Designing a minibinder for a KaiB domain-containing protein

The target is a bacterial KaiB domain-containing protein.

Target sequence: MNARAPTIPGKKVPAGADTGIRLRLYVTGATSLSLRAMANIKSICVDYLHDLNPDLQIIDLYRDPSSARAKQIFAAPTLIKEFPLPSCRIIGDLSKKDRVLRSLGLPPPSPLTS

Starting binder: SQKELEKFLEGFIAWEKYVIPNIPPEYFDAAKEHIKDSLEYFKKRTKNKALLKEAEKVFNKFLKKIEERKKESQ

The predicted pose of the binder on its target:
């Protein structure tokens, strides 16, 4: 039996190794590049990843510098896909969304047949 | 607040002190852009000229170190 109170489950659909896509965006406060990266990855999650139950977290490197060290982040903003494997990272404001999707190893969007 | 900007600068320094000696060459241009972006953020959030001057010295110091790393790798 757990002696501590359990973590509250159910805030997001399962994050992990089976069906979700786990994304971490490393930013440096609300700088211009960071804001654009946040807007672009949120748009990608809504427009292209909603069926994959994306687990997006945004990590401010200036509030948590040890995360940068643990993940070897050398530039910001940087997006890391931790799942599904293989992991990858994309540096910049994520403005070229087709490139971002390809780098994430995701299938292209379904053909638009209108 | 000025306190938030001081913490921002402390976080920037701590991270850049790790980054500069370890940064792979393919990251140099992105690292320079990040420093410039951080400086612009700082300039937009304070009218305190002494704080700005100190921050600019820090940002420019790290920009110079990246340029030195670039020349060493060429």
């Amino acid at each position: 039996m757990n002696a501590r109170a359990p973590t509250i489950p159910g805030k997001k659909v399962p994050a992990g190794a089976d069906t979700g896509i786990r994304l971490r965006l490393y930013v440096t406060g609300a700088t211009s590049l960071s804001l654009r990266a946040m807007a672009n990855i949120k748009s990608i999650c809504v427009d292209y990843l909603h069926d994959l139950n994306p687990d997006l977290q945004i990590i401010d490197l200036y509030r948590d510098p040890s995360s940068a060290r643990a993940k070897q982040i050398f530039a910001a903003p940087t997006l890391i896909k931790e799942f599904p494997l293989p992991s990858c990272r994309i540096i910049g404001d994520l403005s070229k969304k087709d490139r971002v999707l390809r780098s994430l190893g995701l299938p292209p969007p379904s053909p638009l047949t209108s | 607040s000025q306190k938030e900007l001081e913490k921002f600068l402390e976080g920037f320094i701590a991270w850049e002190k790790y980054v500069i000696p370890n940064i792979p060459p393919e990251y140099f241009d992105a690292a320079k852009e990040h420093i410039k972006d951080s400086l612009e953020y700082f300039k937009k959030r304070t009218k305190n000229k002494a704080l700005l001057k100190e921050a600019e010295k820090v940002f420019n110091k790290f920009l110079k170190k990246i340029e030195e790393r670039k020349k060493e790798s060429q």

Every structure and binding effect described here is a computational prediction, not a measurement.

Q: What do H34I, S38Q and Y41L do in the binder's second helix? H34 hydrogen-bonds to target T28 and Y62, S38 also bonds to Y62, and Y41 rests against target A30 and T31.

A: The mutant is predicted to bind far more weakly than the starting design, which remains the current lead. It has no reliable placement on the target. Lost hydrogen bonds may contribute, since isoleucine's side chain cannot form them.

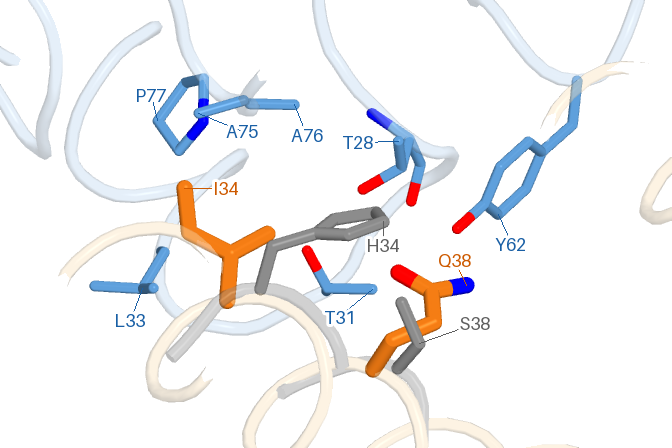
H34I and S38Q overlaid on the earlier pose near target T28 and Y62, with old side chains gray, new ones orange and target residues blue. Throughout, dashed lines are the polar contacts of just the one model drawn; some don't hold up in repeat predictions, and the text doesn't count them.

Q: How about G11D, Y18M and D37E? In the first helix, G11 grazes target Y62, and Y18 meets target R69 and F74. In the second, D37 hydrogen-bonds to target T31 and the backbone of S32 and L33.

A: Predicted binding is much weaker, and the new contacts are uncertain. Glutamate keeps aspartate's charge but may be too long for the same bonds.

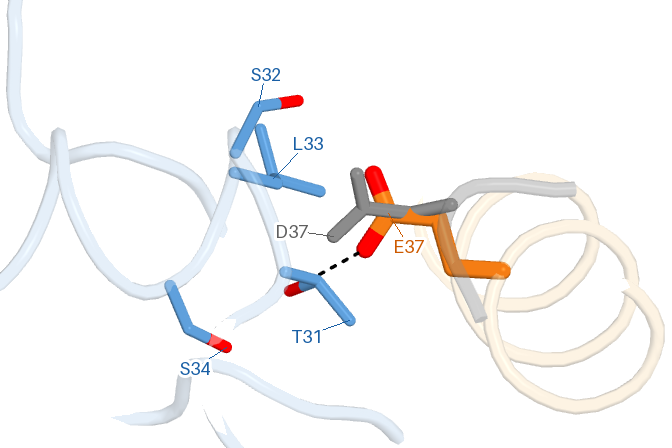
D37E beside target T31, S32 and L33.

Q: What happens with F8V, G11W and Y27F? First-helix F8 touches target T31 and Y62, G11 lies near Y62, and second-helix Y27 contacts target F74 and I91.

A: This mutant is predicted to bind far more weakly, with no dependable pose. Valine could leave a gap, or tryptophan could crowd target Y62, but neither is tested alone.

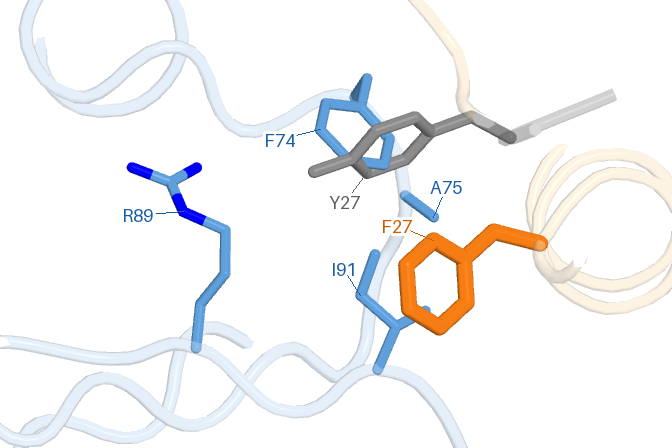
Y27F near target F74, R89 and I91.

Q: And W15H, A30G and D37R? First-helix W15 nestles among target L61, Y62, A68, I73, F74 and A75, bonding to the I73 backbone. Binder A30 brushes target A75 and I91, while D37 engages target T31 through L33.

A: Much weaker binding is predicted, and the binder's position is unclear. Plausibly, histidine is too polar for the hydrophobic patch, glycine loosens the second helix, or arginine cannot accept aspartate's hydrogen bonds.

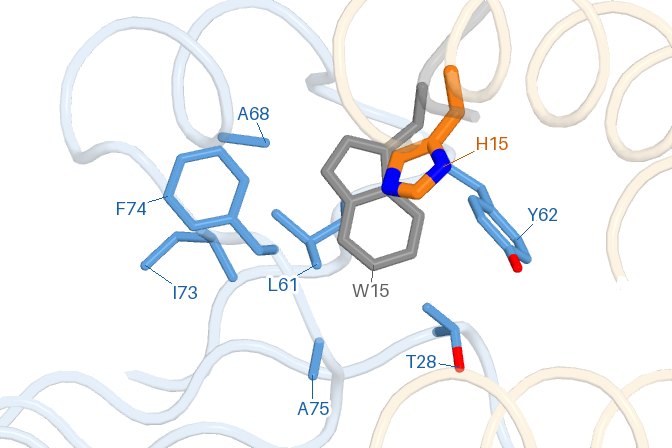
W15H overlaid on the earlier pose among target L61, Y62, I73 and F74.

Q: What does F8R do alone, replacing the ring that lies against target T31 and Y62?

A: The mutant is predicted to bind far more weakly and cannot be placed with confidence. A flexible, charged side chain seems a poor substitute for a flat hydrophobic ring here.

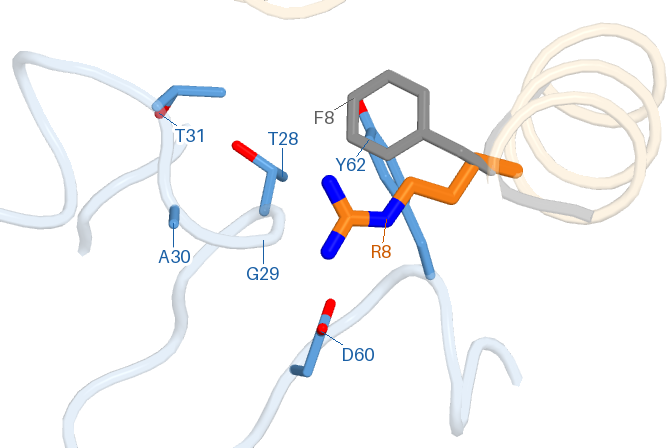
F8R overlaid on the earlier pose near target T31 and Y62.

Q: What about F12H, V19I and D37N? First-helix F12 and V19 touch target Y62 and F74 respectively, and D37 bonds to target T31 through L33.

A: Predicted binding weakens sharply, leaving no trustworthy contacts. Asparagine lacks the negative charge that suits backbone amides at the start of a target helix, though the other substitutions could also be responsible.

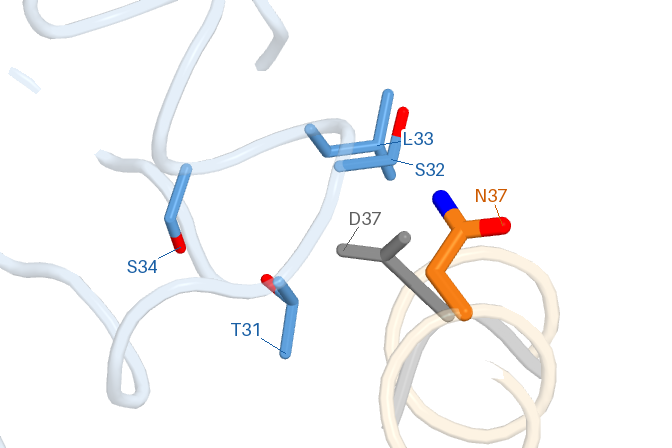
D37N overlaid on the earlier pose beside target T31, S32 and L33.

Q: How do F12W, V19F and Y41W fare? They enlarge binder residues that touch target Y62, F74 and the A30–T31 loop, respectively.

A: The result is predicted to bind much more weakly. Crowding is a reasonable guess, but there is no reliable structure to confirm it.

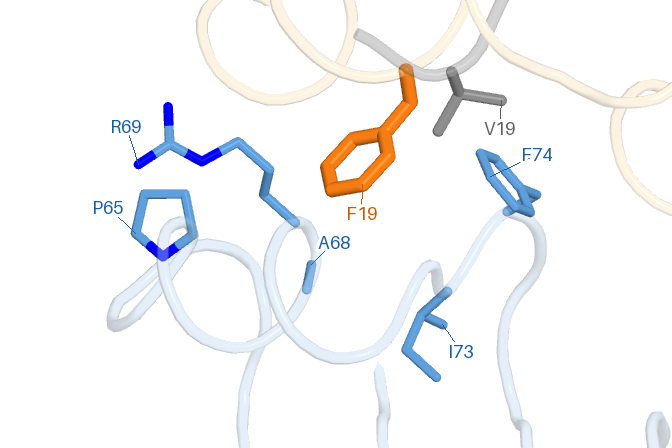
V19F near target A68, I73 and F74.

Q: What follows from A14E, W15F and Y41H? First-helix A14 has no steady target contact, W15 occupies the patch around target L61 and I73, and Y41 meets target A30 and T31.

A: This mutant is predicted to bind far more tightly and becomes the current lead. E14 reaches target P65. F15 keeps most of tryptophan's contacts, losing target A75 and the I73 hydrogen bond. Binder H41 and Y18 gain bonds to the backbone of target A30 and A68, respectively. Smaller rings may let the helices settle better, although no single substitution can take the credit.

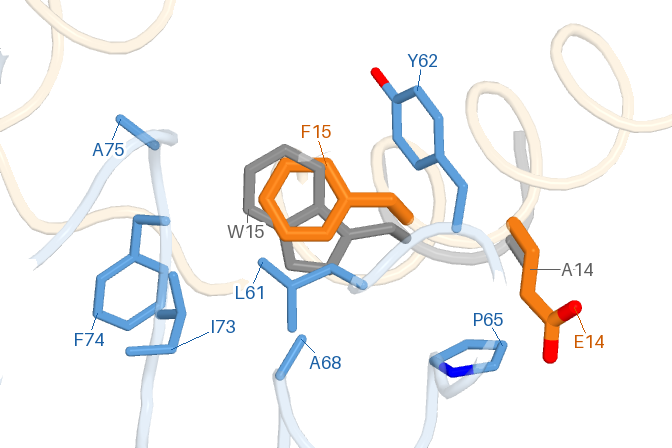
W15F and A14E near target L61, Y62, P65 and I73.

Q: What do F8D, F15Y and H41Y do to this lead? F8 touches target T31 and Y62, F15 fills the hydrophobic patch, and H41 bonds to target A30.

A: Binding is predicted to be far weaker. D8 gains a salt bridge to target R63, but Y15 retains only target L61 and A68, Y41 lacks the backbone bond, and binder H34 releases target Y62. The salt bridge apparently cannot repay those losses.

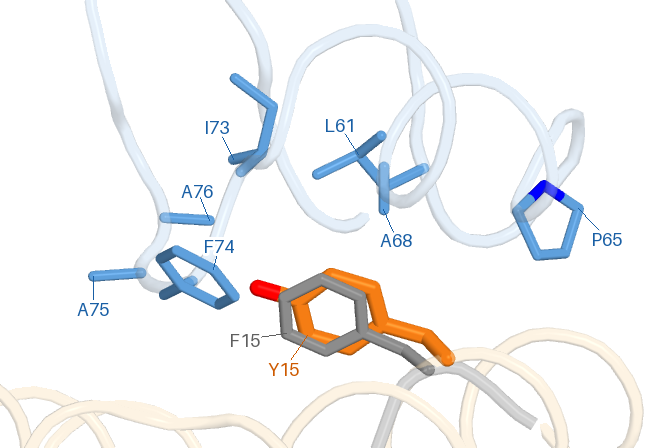
F15Y near target L61, A68, I73 and F74.

Q: And E14V, H41T and R45D? E14 contacts target P65, H41 sits against target A30 and T31, and second-helix R45 skims that same A30.

A: The mutant is expected to bind much more weakly, and its pose is unresolved. Threonine may be too short to replace histidine at the target loop.

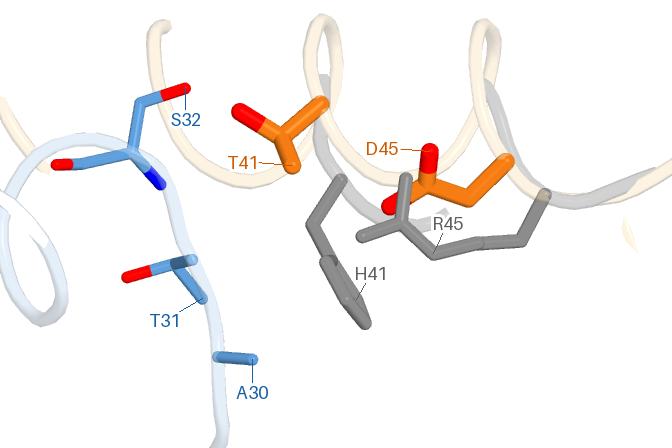
H41T and R45D overlaid on the earlier pose near target A30 and T31.

Q: What about Y18Q alone? Y18 bonds to the target A68 backbone and lies against A68, R69 and F74 of the target.

A: Predicted binding falls steeply. Q18 bonds to target R69 but loses the ring's packing, and binder E14, I23 and H34 also lose contacts. The tyrosine probably helps seat the wider interface.

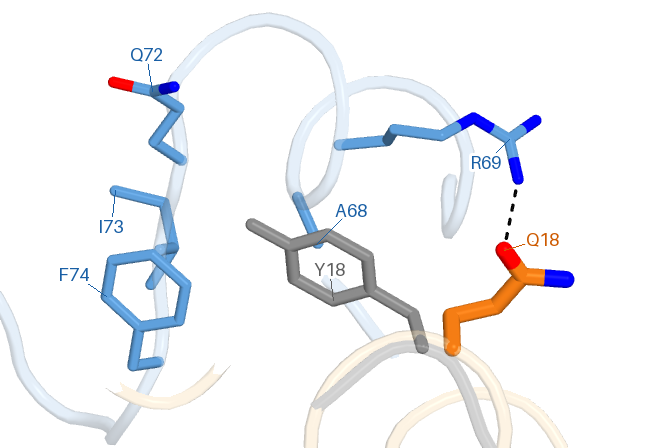
Y18Q near target A68, R69 and F74.

Q: What does S38D do, where the binder's serine hydrogen-bonds to target Y62?

A: The mutant is predicted to bind more tightly and becomes the current lead. D38 bonds to both target T28 and Y62 and rests against the latter, although binder H41 loses its hold on target A30. The branched carboxylate likely bridges hydroxyls that serine cannot reach together.

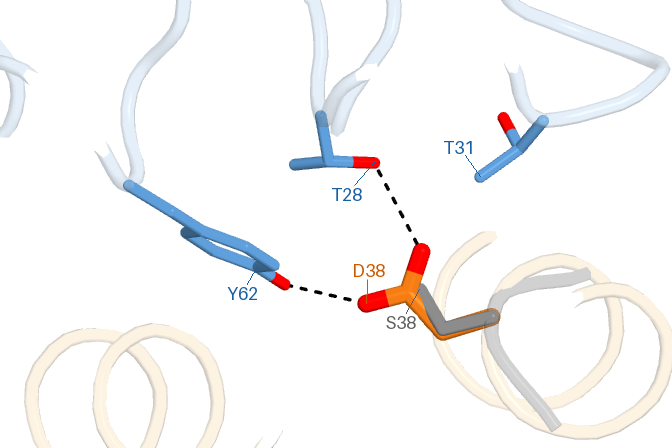
S38D beside target T28, T31 and Y62.

Q: How about Y27A, N48D and R69L? Y27 now touches target F74, R89 and I91. Binder N48, in a loop, and R69, in the third helix, make no steady target contact.

A: Far weaker binding is predicted, without a convincing pose. Losing the Y27 ring is the likeliest cause, since it is the only interface residue changed.

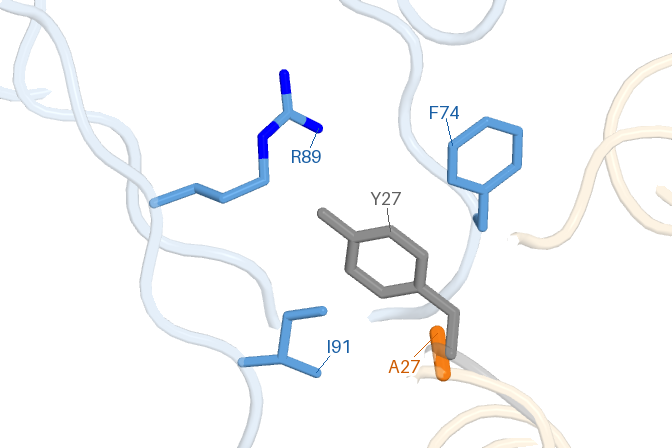
Y27A overlaid on the earlier pose near target F74, R89 and I91.

Q: What happens with P21D, at a first-helix position without steady target contact?

A: It is predicted to bind about as tightly, so the current lead stays. D21 remains off the interface, and small contact gains and losses elsewhere seem to balance.

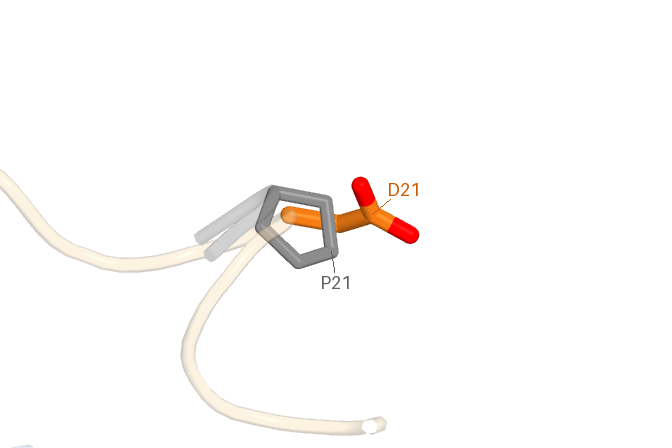
P21D, with no target residue close enough to draw.

Q: And L5M, P21D and R69L together? These binder positions, in the first and third helices, all lack steady target contacts.

A: The combination is predicted to bind more tightly and becomes the current lead. None of the new residues engages the target. Binder H41 regains contact with target A30 while a few other contacts disappear, so the interface does not explain the gain.

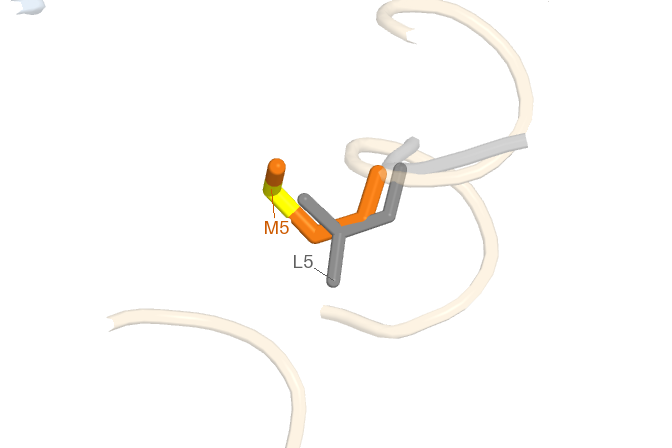
L5M, with no target residue close enough to draw.

Q: What do I23N, E33L and D38M do? Binder loop residue I23 touches target F74, second-helix E33 grazes target L33, and D38 bridges target T28 and Y62.

A: This mutant is predicted to bind far more weakly. M38 touches target T31 and Y62 without hydrogen bonding, N23 only brushes the target, and the new leucine finds no steady partner. The binder shifts, and F15 leaves target I73 and F74. Swapping polar and hydrophobic character at positions 23 and 38 probably unseats it.

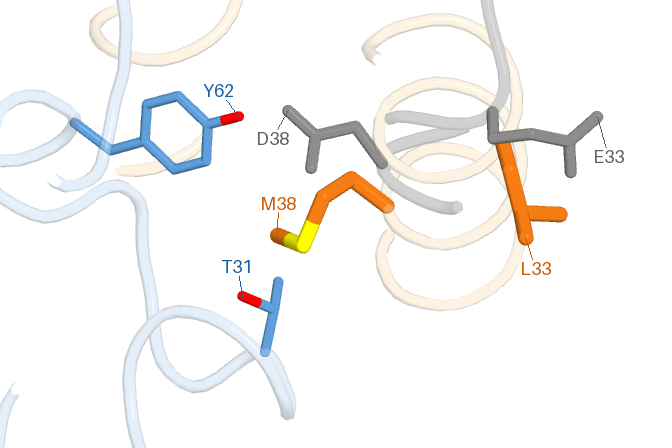
D38M and E33L with target T31 and Y62, the old binder overlaid on the new pose.

The best design carries L5M, A14E, W15F, P21D, S38D, Y41H and R69L. It is predicted to bind far more tightly than the start, with a confidently modelled interface.

Final binder: SQKEMEKFLEGFIEFEKYVIDNIPPEYFDAAKEHIKDDLEHFKKRTKNKALLKEAEKVFNKFLKKIEELKKESQ

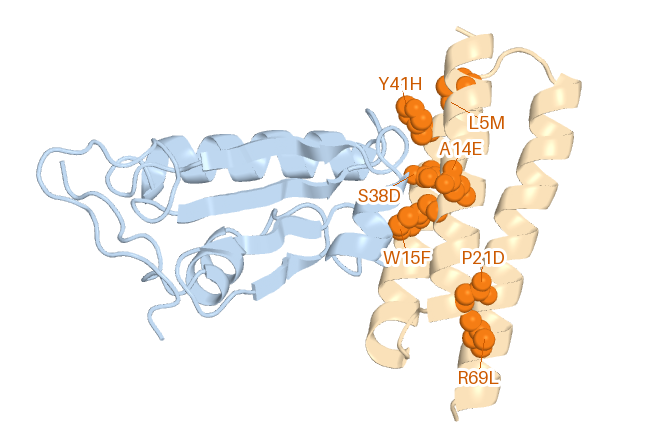
The final complex, with the target pale blue, the binder pale orange and side chains that differ from the start as orange spheres.

The predictions favor an aromatic face on the binder's first helix: F8 and F12 against target Y62, F15 in the patch formed by target L61, Y62, A68, I73 and F74, and Y18 reaching the target A68 backbone. Binder V19, I23, P24 and Y27 surround target F74 with hydrophobic surface. Single substitutions support the rings at positions 8 and 18 most directly.

Along the second helix, they favor compact polar side chains. Binder H34 and D38 engage target T28 and Y62, D37 bonds to target T31 and the L33 backbone, and H41 lies against target A30 and T31. Of these, only aspartate at 38 is shown to help on its own.

The predictions argue against arginine at binder position 8 and glutamine at 18. With less certainty, because the substitutions come in groups, they also discourage enlarging the hydrophobic residues, putting histidine or tyrosine at 15, trimming Y27, or replacing H34, D37 or D38.